The target is a lipocalin-like domain-containing protein from Sphingobacterium, and the sequence used may cover only one domain. Its binding site lies mostly on β-strands and combines aromatic and aliphatic side chains with many acidic ones, some of them in neighbouring loops.

Target sequence: MKTLHVKHKPHSLWLTMCFFILLFTGCSKDNDFIDENDAKKTAESIVGKWNLEKLVNQEIPGTTDTYTGKNGEWAEFKKDGTGSQRWDEGDGSFDLEPFTWKVRADKLIFKENGDDDEEAFTIIKLTTQELVFKGEGTYKNGDGKDIKWIETYYLKK

Starting design, a 74-residue minibinder: MEIKRVIVELPDGRYYLVEQKDDRVRGYLVDKDGNIYRKLSRFKAKYKNLTDEQLKLYVPYSDLTTMFPRKPPV

Co-folded model of the target and the binder:
Amino acid sequence: MKTLHVKHKPHSLWLTMCFFILLFTGCSKDNDFIDENDAKKTAESIVGKWNLEKLVNQEIPGTTDTYTGKNGEWAEFKKDGTGSQRWDEGDGSFDLEPFTWKVRADKLIFKENGDDDEEAFTIIKLTTQELVFKGEGTYKNGDGKDIKWIETYYLKK
Amino acid sequence: MEIKRVIVELPDGRYYLVEQKDDRVRGYLVDKDGNIYRKLSRFKAKYKNLTDEQLKLYVPYSDLTTMFPRKPPV
């Protein structure tokens, strides 16, 4: 009676699940290892001094504003997870602001010294000559309308 | 450490929170209920105990950024 239960129905379902599980497990294992190496390689590629090319602020719906970087405006990322940014004060002088940083997946985590919380940017592009990252979020304006904001930093060697 | 805050309505209807902590002043964009949705520029303060009117002078009306801050027109 039950011998033709043909354990194959449960066995066949089991084989199907095993096939699916094996594919998923293999992908998961490779992905986890690749992600850790990718984050380390990303951090190593970020190390160095990058000049500010431009900074683009967008609101959607809304407008887009572009600031062009000046000579002497740069960010330096050091191997030890520290860094400094230099910007124009607007009066002929420059200010220097130290920070700490790290990479987690495709995120550049940034913290100005003395702050309680971190800022996370999404890395959009990273080559030997270009580093592009963005911050983004949403808010409701005074009329209750949803506004998306995007702040994109374009840095270059 | 003493923290001082003021809220200013911008001409475009957004709200800007100016916070002084020690010798630094930082801006935040906040919604109508006062919830912070964007952390902005940090500037060195002229004084550690700015008045509300002095804090309002640190409100930038353009180039709102998290990095590479724009100095307010003071």
């Amino acid at each position: 009676m039950k011998t033709l239960h043909v354990k194959h129905k449960p066995h066949s379902l089991w084989l199907t699940m095993c096939f699916f599980i094996l594919l998923f497990t293999g992908c998961s294992k490779d992905n986890d290892f690749i992600d850790e190496n990718d984050a380390k390689k990303t951090a190593e590629s970020i190390v160095g001094k990058w000049n500010l090319e431009k900074l683009v602020n967008q609101e959607i719906p809304g407008t887009t504003d572009t600031y062009t970087g000046k000579n002497g405006e740069w960010a330096e990322f050091k191997k030890d997870g520290t860094g400094s940014q230099r910007w124009d004060e607007g009066d002929g002088s420059f200010d220097l602001e130290p920070f700490t940083w790290k990479v987690r997946a495709d995120k550049l985590i940034f913290k100005e010294n003395g702050d309680d919380d971190e800022e996370a940017f999404t890395i959009i592009k990273l080559t030997t000559q270009e580093l592009v990252f963005k911050g983004e979020g949403t808010y409701k304006n005074g009329d209750g309308k949803d506004i998306k904001w995007i702040e994109t930093y374009y840095l270059k060697k | 450490m003493e923290i001082k805050r003021v809220i200013v309505e911008l001409p475009d209807g957004r709200y800007y929170l100016v916070e002084q902590k020690d010798d630094r002043v930082r801006g935040y964009l906040v919604d109508k209920d006062g919830n912070i949705y964007r952390k902005l520029s940090r500037f060195k303060a002229k004084y550690k105990n700015l008045t509300d009117e002095q804090l309002k002078l640190y409100v930038p009306y353009s180039d709102l950024t998290t990095m590479f801050p724009r100095k307010p027109p003071v």

Every structure and effect on binding described here was computed with a predictive model, and none was measured.

At the start, the binder's loop from Asp63 to Lys71 lay against target residues including Trp87, Phe121 and Tyr153, while basic side chains on its strands met the target's Glu97, Glu112 and Asp115. Each round mutated the best design so far and was compared with it.

Round 1 combined R38L, R42N, T66I and R70I, and underperformed in silico. The binder's arginines had formed salt bridges with the target: Arg38 with Glu151, Arg42 with Glu97, Glu112 and Asp115, and Arg70 with Glu73. Binder Thr66 had hydrogen-bonded to target Glu151. The variant could not be placed reliably, perhaps because so much polar pairing went at once.

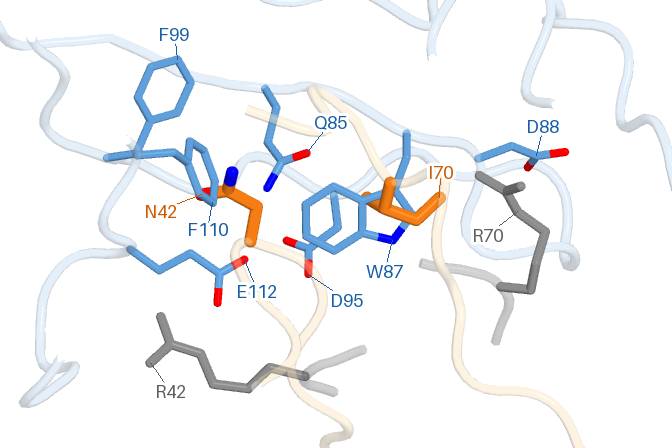
R42N and R70I overlaid on the earlier pose near target Trp87, Asp95 and Glu112, with old side chains gray, new ones orange and target residues blue. Each close-up shows one of several predicted models, with close polar atoms joined by dashes; the text follows the consensus of the predictions, so the two can differ.

In round 2, T65Y with F68V was inferior by the score. Binder Thr65 had touched target Leu55, and Phe68 had nestled among the target's Leu52, Trp74, Trp87 and Tyr153. Valine probably filled that space poorly, although the binding mode was too uncertain to tell.

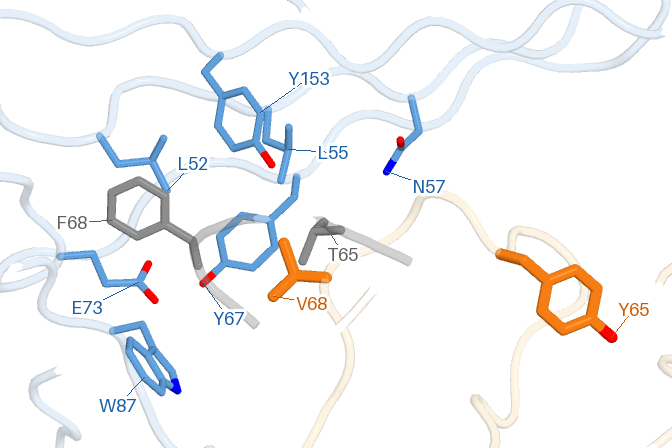
F68V and T65Y overlaid on the earlier pose, with target Leu52, Leu55, Trp87 and Tyr153.

Round 3 brought M67Q, F68Y, P69V and K71H, which together were expected to reduce affinity. Binder Met67 had rested against the target's Phe110, Phe121 and Phe133, Pro69 against Trp87, and Lys71 against Glu89. No dependable pose emerged. Adding polar groups at 67 and 68, in largely nonpolar surroundings, was one plausible cost.

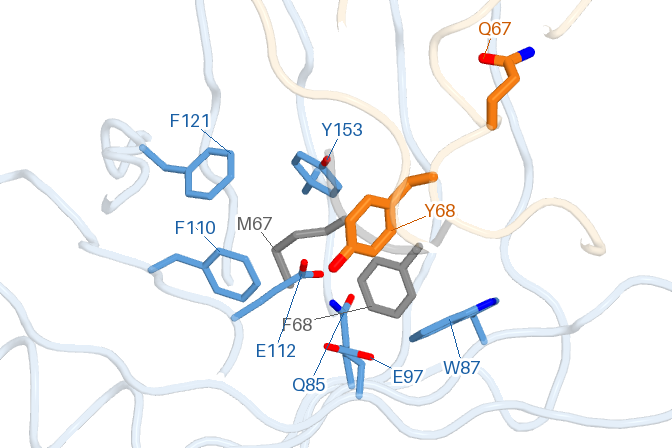
F68Y and M67Q overlaid on the earlier pose, with target Trp87, Phe110, Phe121 and Tyr153.

The round 4 pair, T66K and F68H, underperformed in silico and left the binder's position uncertain. Lysine put a long, charged chain where threonine had fitted against target Phe121, and histidine offered a smaller, more polar ring than phenylalanine. Either could have been responsible.

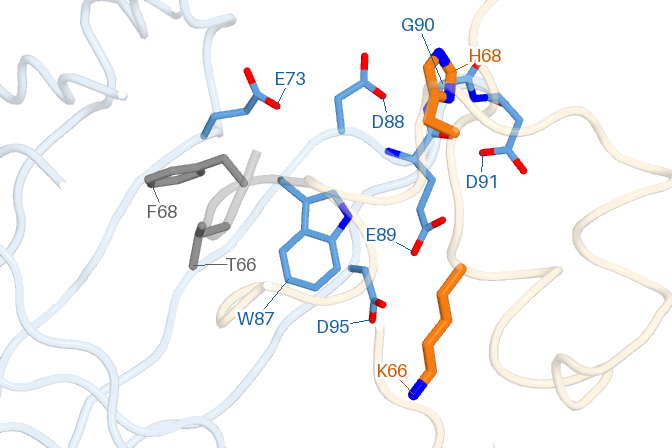
F68H and T66K overlaid on the earlier pose, with target Glu73, Trp87 and Glu89.

D31S, R38Q, R42Y and F68Y, in round 5, gave a design inferior by the score. Binder Asp31 had only grazed target Lys140, so the loss of the charges at 38 and 42 or the added hydroxyl at 68 seemed likelier causes. There was no trustworthy complex in which to check.

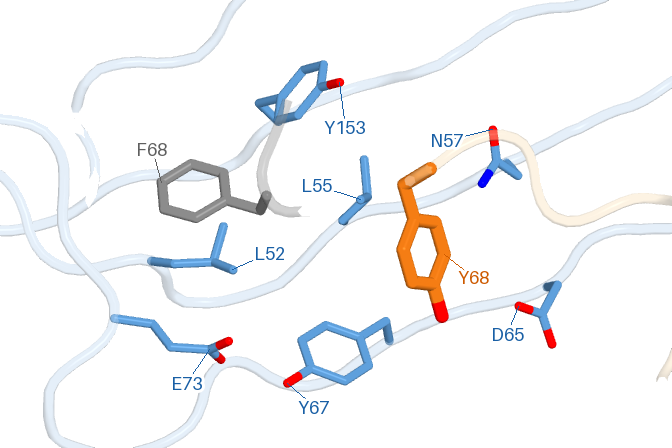
F68Y overlaid on the earlier pose, with target Leu52, Tyr67 and Tyr153.

Round 6 tried R24E, D31K, L64F and R70K, a set expected to reduce affinity. Binder Arg24 had paired with target Glu97, so glutamate may have turned attraction into repulsion, though the pose was unreliable. The starting design remained the best so far.

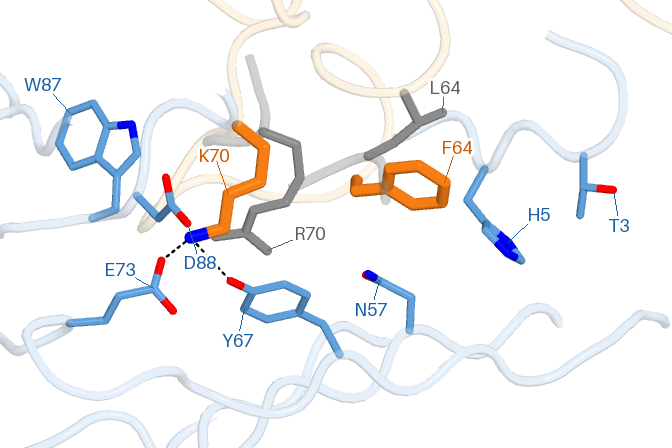
R70K and L64F, with target Asn57, Tyr67 and Glu73.

In round 7, K44R with L64F outperformed the starting design in silico and was carried forward. Binder Lys44 had made no lasting contact, whereas arginine formed a salt bridge with target Asp95. Phe64 simply kept leucine's backbone hydrogen bond to target Asn57, and packing against target Glu73 and Glu89 was lost. The new bridge was the most visible gain, but neither mutation was tested alone.

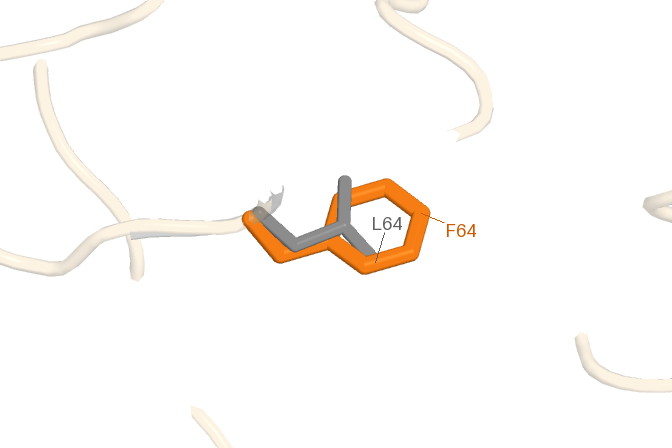
L64F, with no target residue near enough to be drawn.

Round 8 added R24Y, R42A, S62L and P69R. The result was superior by the score, and all four were kept. The binder shifted, and Tyr24 traded arginine's bridge to target Glu97 for hydrogen bonds to Glu112 and Asp115. Ala42 gave up its predecessor's bridges, but Arg69 now paired with target Glu97 and Glu112, while retaining proline's packing on Trp87 and adding a backbone hydrogen bond to it. Position 62 stayed out of steady contact. The acidic patch appeared to have found new partners, including binder Lys21 for target Asp116.

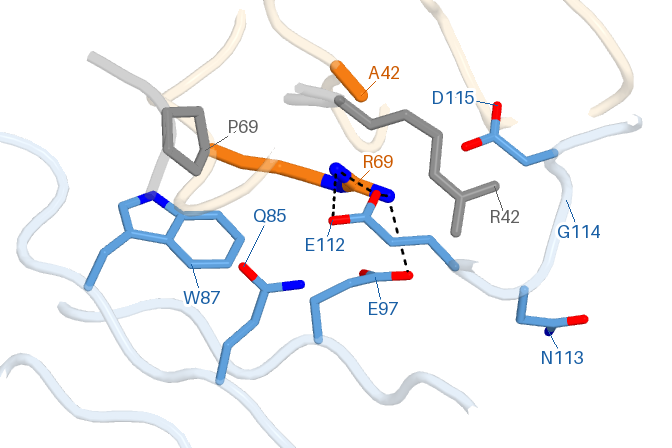
P69R and R42A, with target Trp87, Glu97, Glu112 and Asp115.

Y37L and K71E, in round 9, were expected to reduce affinity sharply. Binder Leu37 still lay against target Tyr139, as tyrosine had. Lys71, however, had by then formed a salt bridge with target Asp91 and a backbone hydrogen bond to Glu89. Glutamate lost both and brought a negative charge to an acidic loop, which probably contributed.

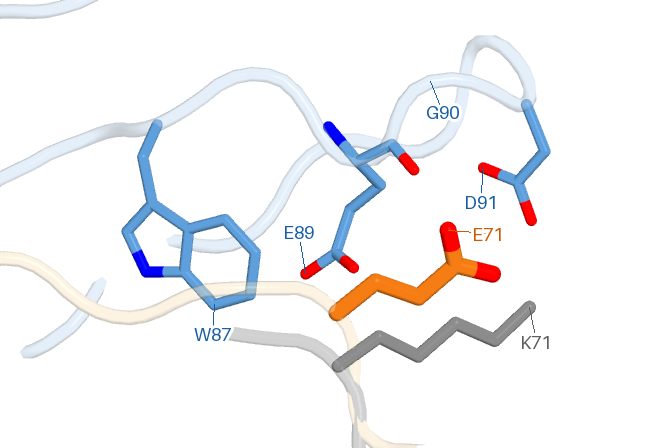
K71E, with target Trp87, Glu89 and Asp91.

Round 10, with E19L and T65G, outperformed the best design so far in silico and replaced it. Leucine made no steady contact but removed binder Glu19's negative charge from beside target Asp116. Gly65 exchanged threonine's packing on target Leu55 for a backbone hydrogen bond to Glu151, and binder Phe64 settled against the target's Leu55, Asn57 and Asp65. Reduced repulsion and a better-seated loop could both have helped.

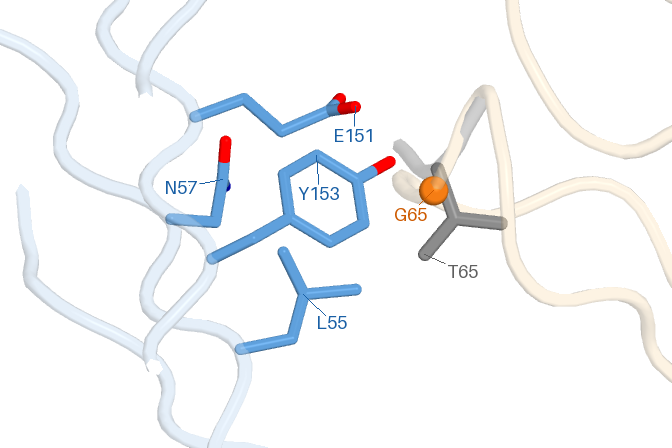
T65G, with target Leu55, Asn57, Glu151 and Tyr153.

For round 11 the mutations were Y37E and F64W, and the variant was inferior by the score. Binder Glu37 stayed on target Tyr139 and gained a hydrogen bond to the backbone of Lys140. Trp64 kept most of phenylalanine's contacts but missed target Tyr67, hinting that the larger ring fitted less well. The contacts did not fully explain the decline.

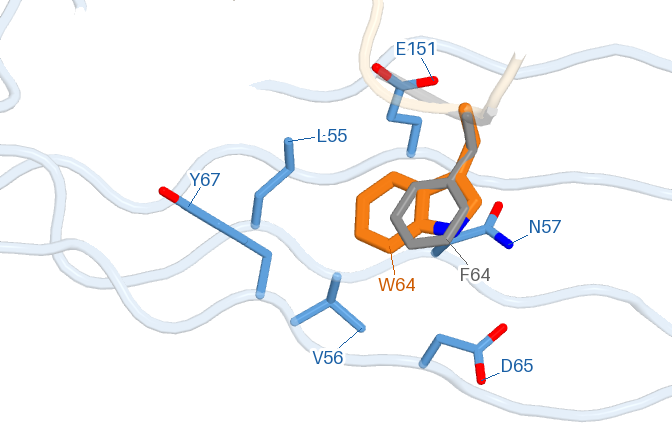
F64W, with the old binder overlaid on the new pose beside target Leu55, Asn57, Asp65 and Tyr67.

Round 12 combined Y37L, D52E, F64P and R69N, and underperformed badly in silico. Binder Pro64 touched only target Asn57, while Asn69 lost the bridge to target Glu97 and the backbone hydrogen bond to Trp87. Contacts at 37 and 52 were unchanged, which pointed toward the loop mutations.

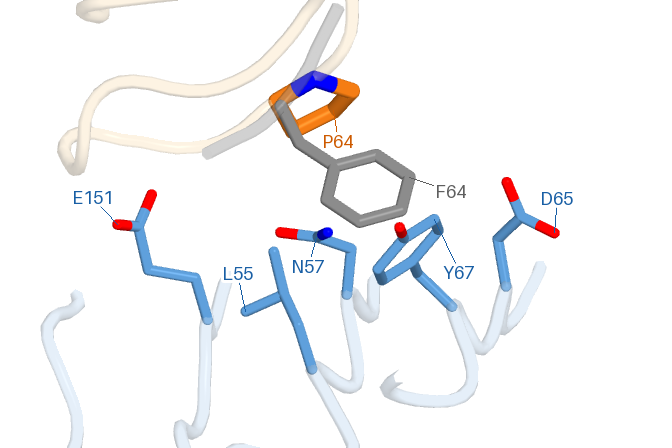
F64P, with target Leu55, Asn57, Asp65 and Tyr67.

In round 13, L29K with R69E was expected to reduce affinity greatly. Binder Leu29 had packed against target Tyr139, and Arg69 had paired with target Glu97. No credible pose was found, but facing Glu97 with another acid would probably have been repulsive.

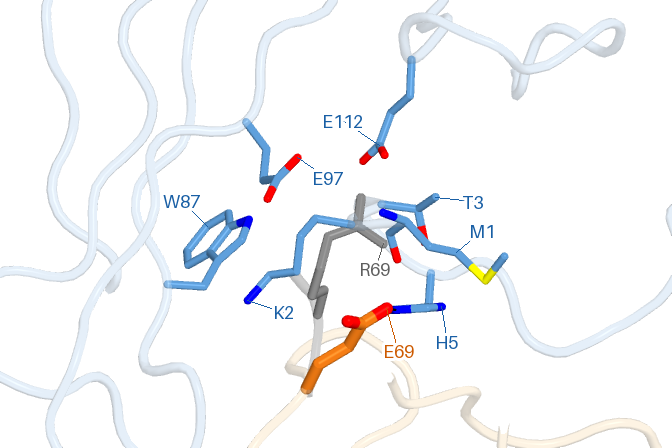
R69E, with target Trp87, Glu97 and Glu112.

Round 14 introduced Y37L, F64N, M67S and R69V, and proved far inferior by the score. The binder moved, with Leu37 still on target Tyr139 but Asn64 scarcely reaching Asn57. Ser67 kept the backbone hydrogen bond to target Tyr153 yet lost methionine's packing on Phe110 and Phe133. Val69 touched target Glu97 with no charge to pair with it. The shorter side chains apparently left the loop with little grip.

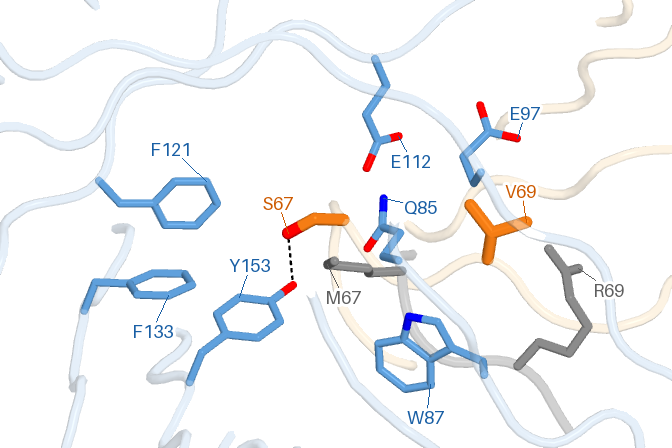
M67S and R69V, with target Trp87, Glu97, Phe133 and Tyr153.

Y24E, R38Q, T66L and P72V made up round 15 and underperformed by a wide margin in silico, without a reliable pose. Glutamate replaced a tyrosine that had hydrogen-bonded to target Glu112 and Asp115, inviting repulsion. Binder Gln38 and Leu66 lacked the charge and hydroxyl that had engaged target Glu151. Pro72 had made only marginal contact.

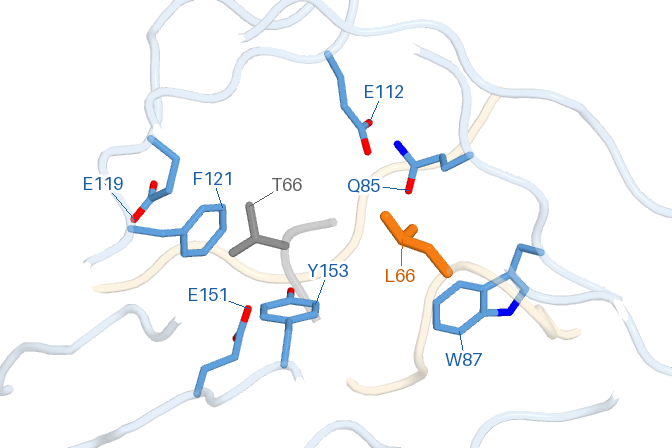
T66L overlaid on the earlier pose, with target Phe121, Glu151 and Tyr153.

Round 16 paired G65Y with F68Y and was expected to reduce affinity. In a shifted pose, binder Tyr65 lay against target Asn57, Tyr68 had no stable contact, and Thr66 lost its hold on target Phe121 and Glu151. Bulk at 65, the hydroxyl at 68 or both may have unseated the loop.

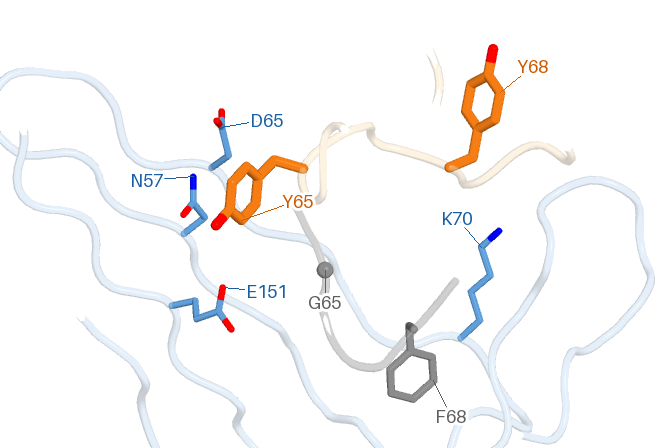
F68Y and G65Y, with the old binder overlaid on the new pose beside target Asn57, Asp65 and Glu151.

L29N and F64Y, in round 17, were inferior by the score. Binder Asn29 lost leucine's contact with target Tyr139, and Tyr64 only brushed the target's Leu55 and Asn57. The pose changed and binder Gly65 lost its hydrogen bond to target Glu151. A new bridge from binder Arg14 to target Glu59 apparently did not compensate.

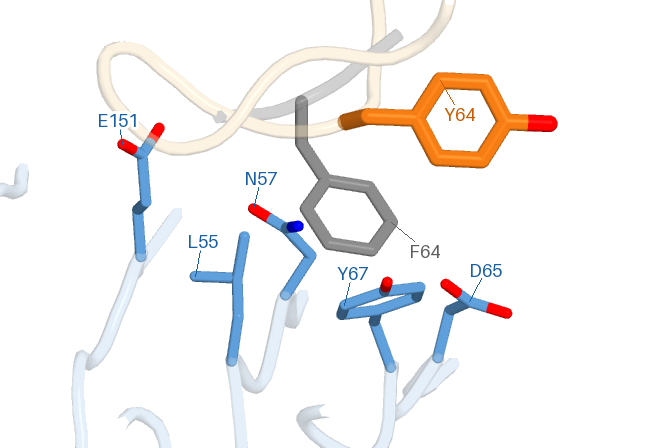
F64Y, with target Leu55, Asn57, Asp65 and Tyr67.

Round 18 tested R26E, A42S, F68M and R69K, which underperformed heavily in silico. Binder Arg26 had bridged to target Glu112 and Asp115, so reversing its charge was a likely cost, as was losing the ring at 68. The pose was too doubtful to separate these from the milder changes at 42 and 69.

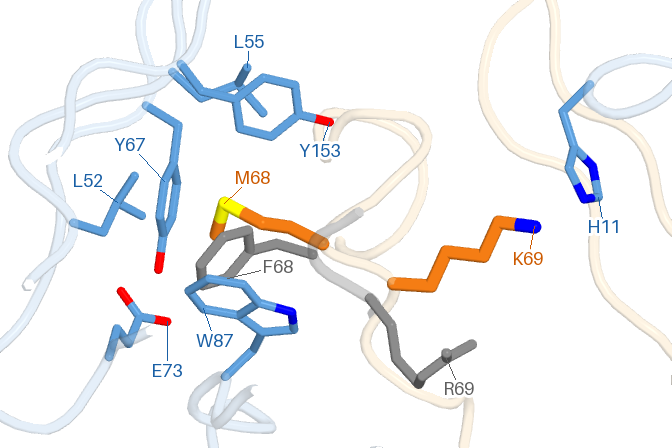
F68M and R69K, with target Leu52, Trp87 and Tyr153.

The best design overall came from round 10 and carried E19L, R24Y, R42A, K44R, S62L, L64F, T65G and P69R. It was far superior to the start by the score, and its interface was predicted with confidence.

Final design: MEIKRVIVELPDGRYYLVLQKDDYVRGYLVDKDGNIYRKLSAFRAKYKNLTDEQLKLYVPYLDFGTMFRRKPPV

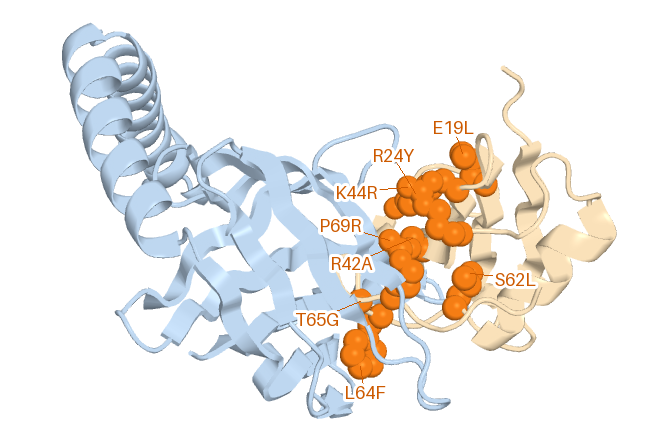
The final complex, with the target pale blue, the binder pale orange and side chains that differ from the start as orange spheres.

The predictions favored a binder whose loop lay close against the target's strands. Phe64 covered the target's Leu55 and Tyr67, while Gly65 and Thr66 hydrogen-bonded to Glu151. Binder Met67 supplied a long nonpolar chain for target Phe110 and Phe133, and Phe68 a plain aromatic ring for Leu52, Trp74, Trp87 and Tyr153. Binder Leu29 and Tyr37 added packing on target Tyr139.

Around this core, the predictions favored positive charges and hydrogen-bond donors facing the target's acids: Arg44 and Arg69 for Glu97, Tyr24 and Arg26 for Glu112 and Asp115, Lys21 for Asp116, Lys39 for Asp115 and Asp117, Arg38 for Glu151, and Lys71 for Asp91. They disfavored designs with acids at binder positions 24, 26, 69 or 71, tyrosine at 65, or replacements for Thr66, Met67, Phe68 or the newly gained Phe64. Because every round changed several residues, these preferences remained inferences from combinations.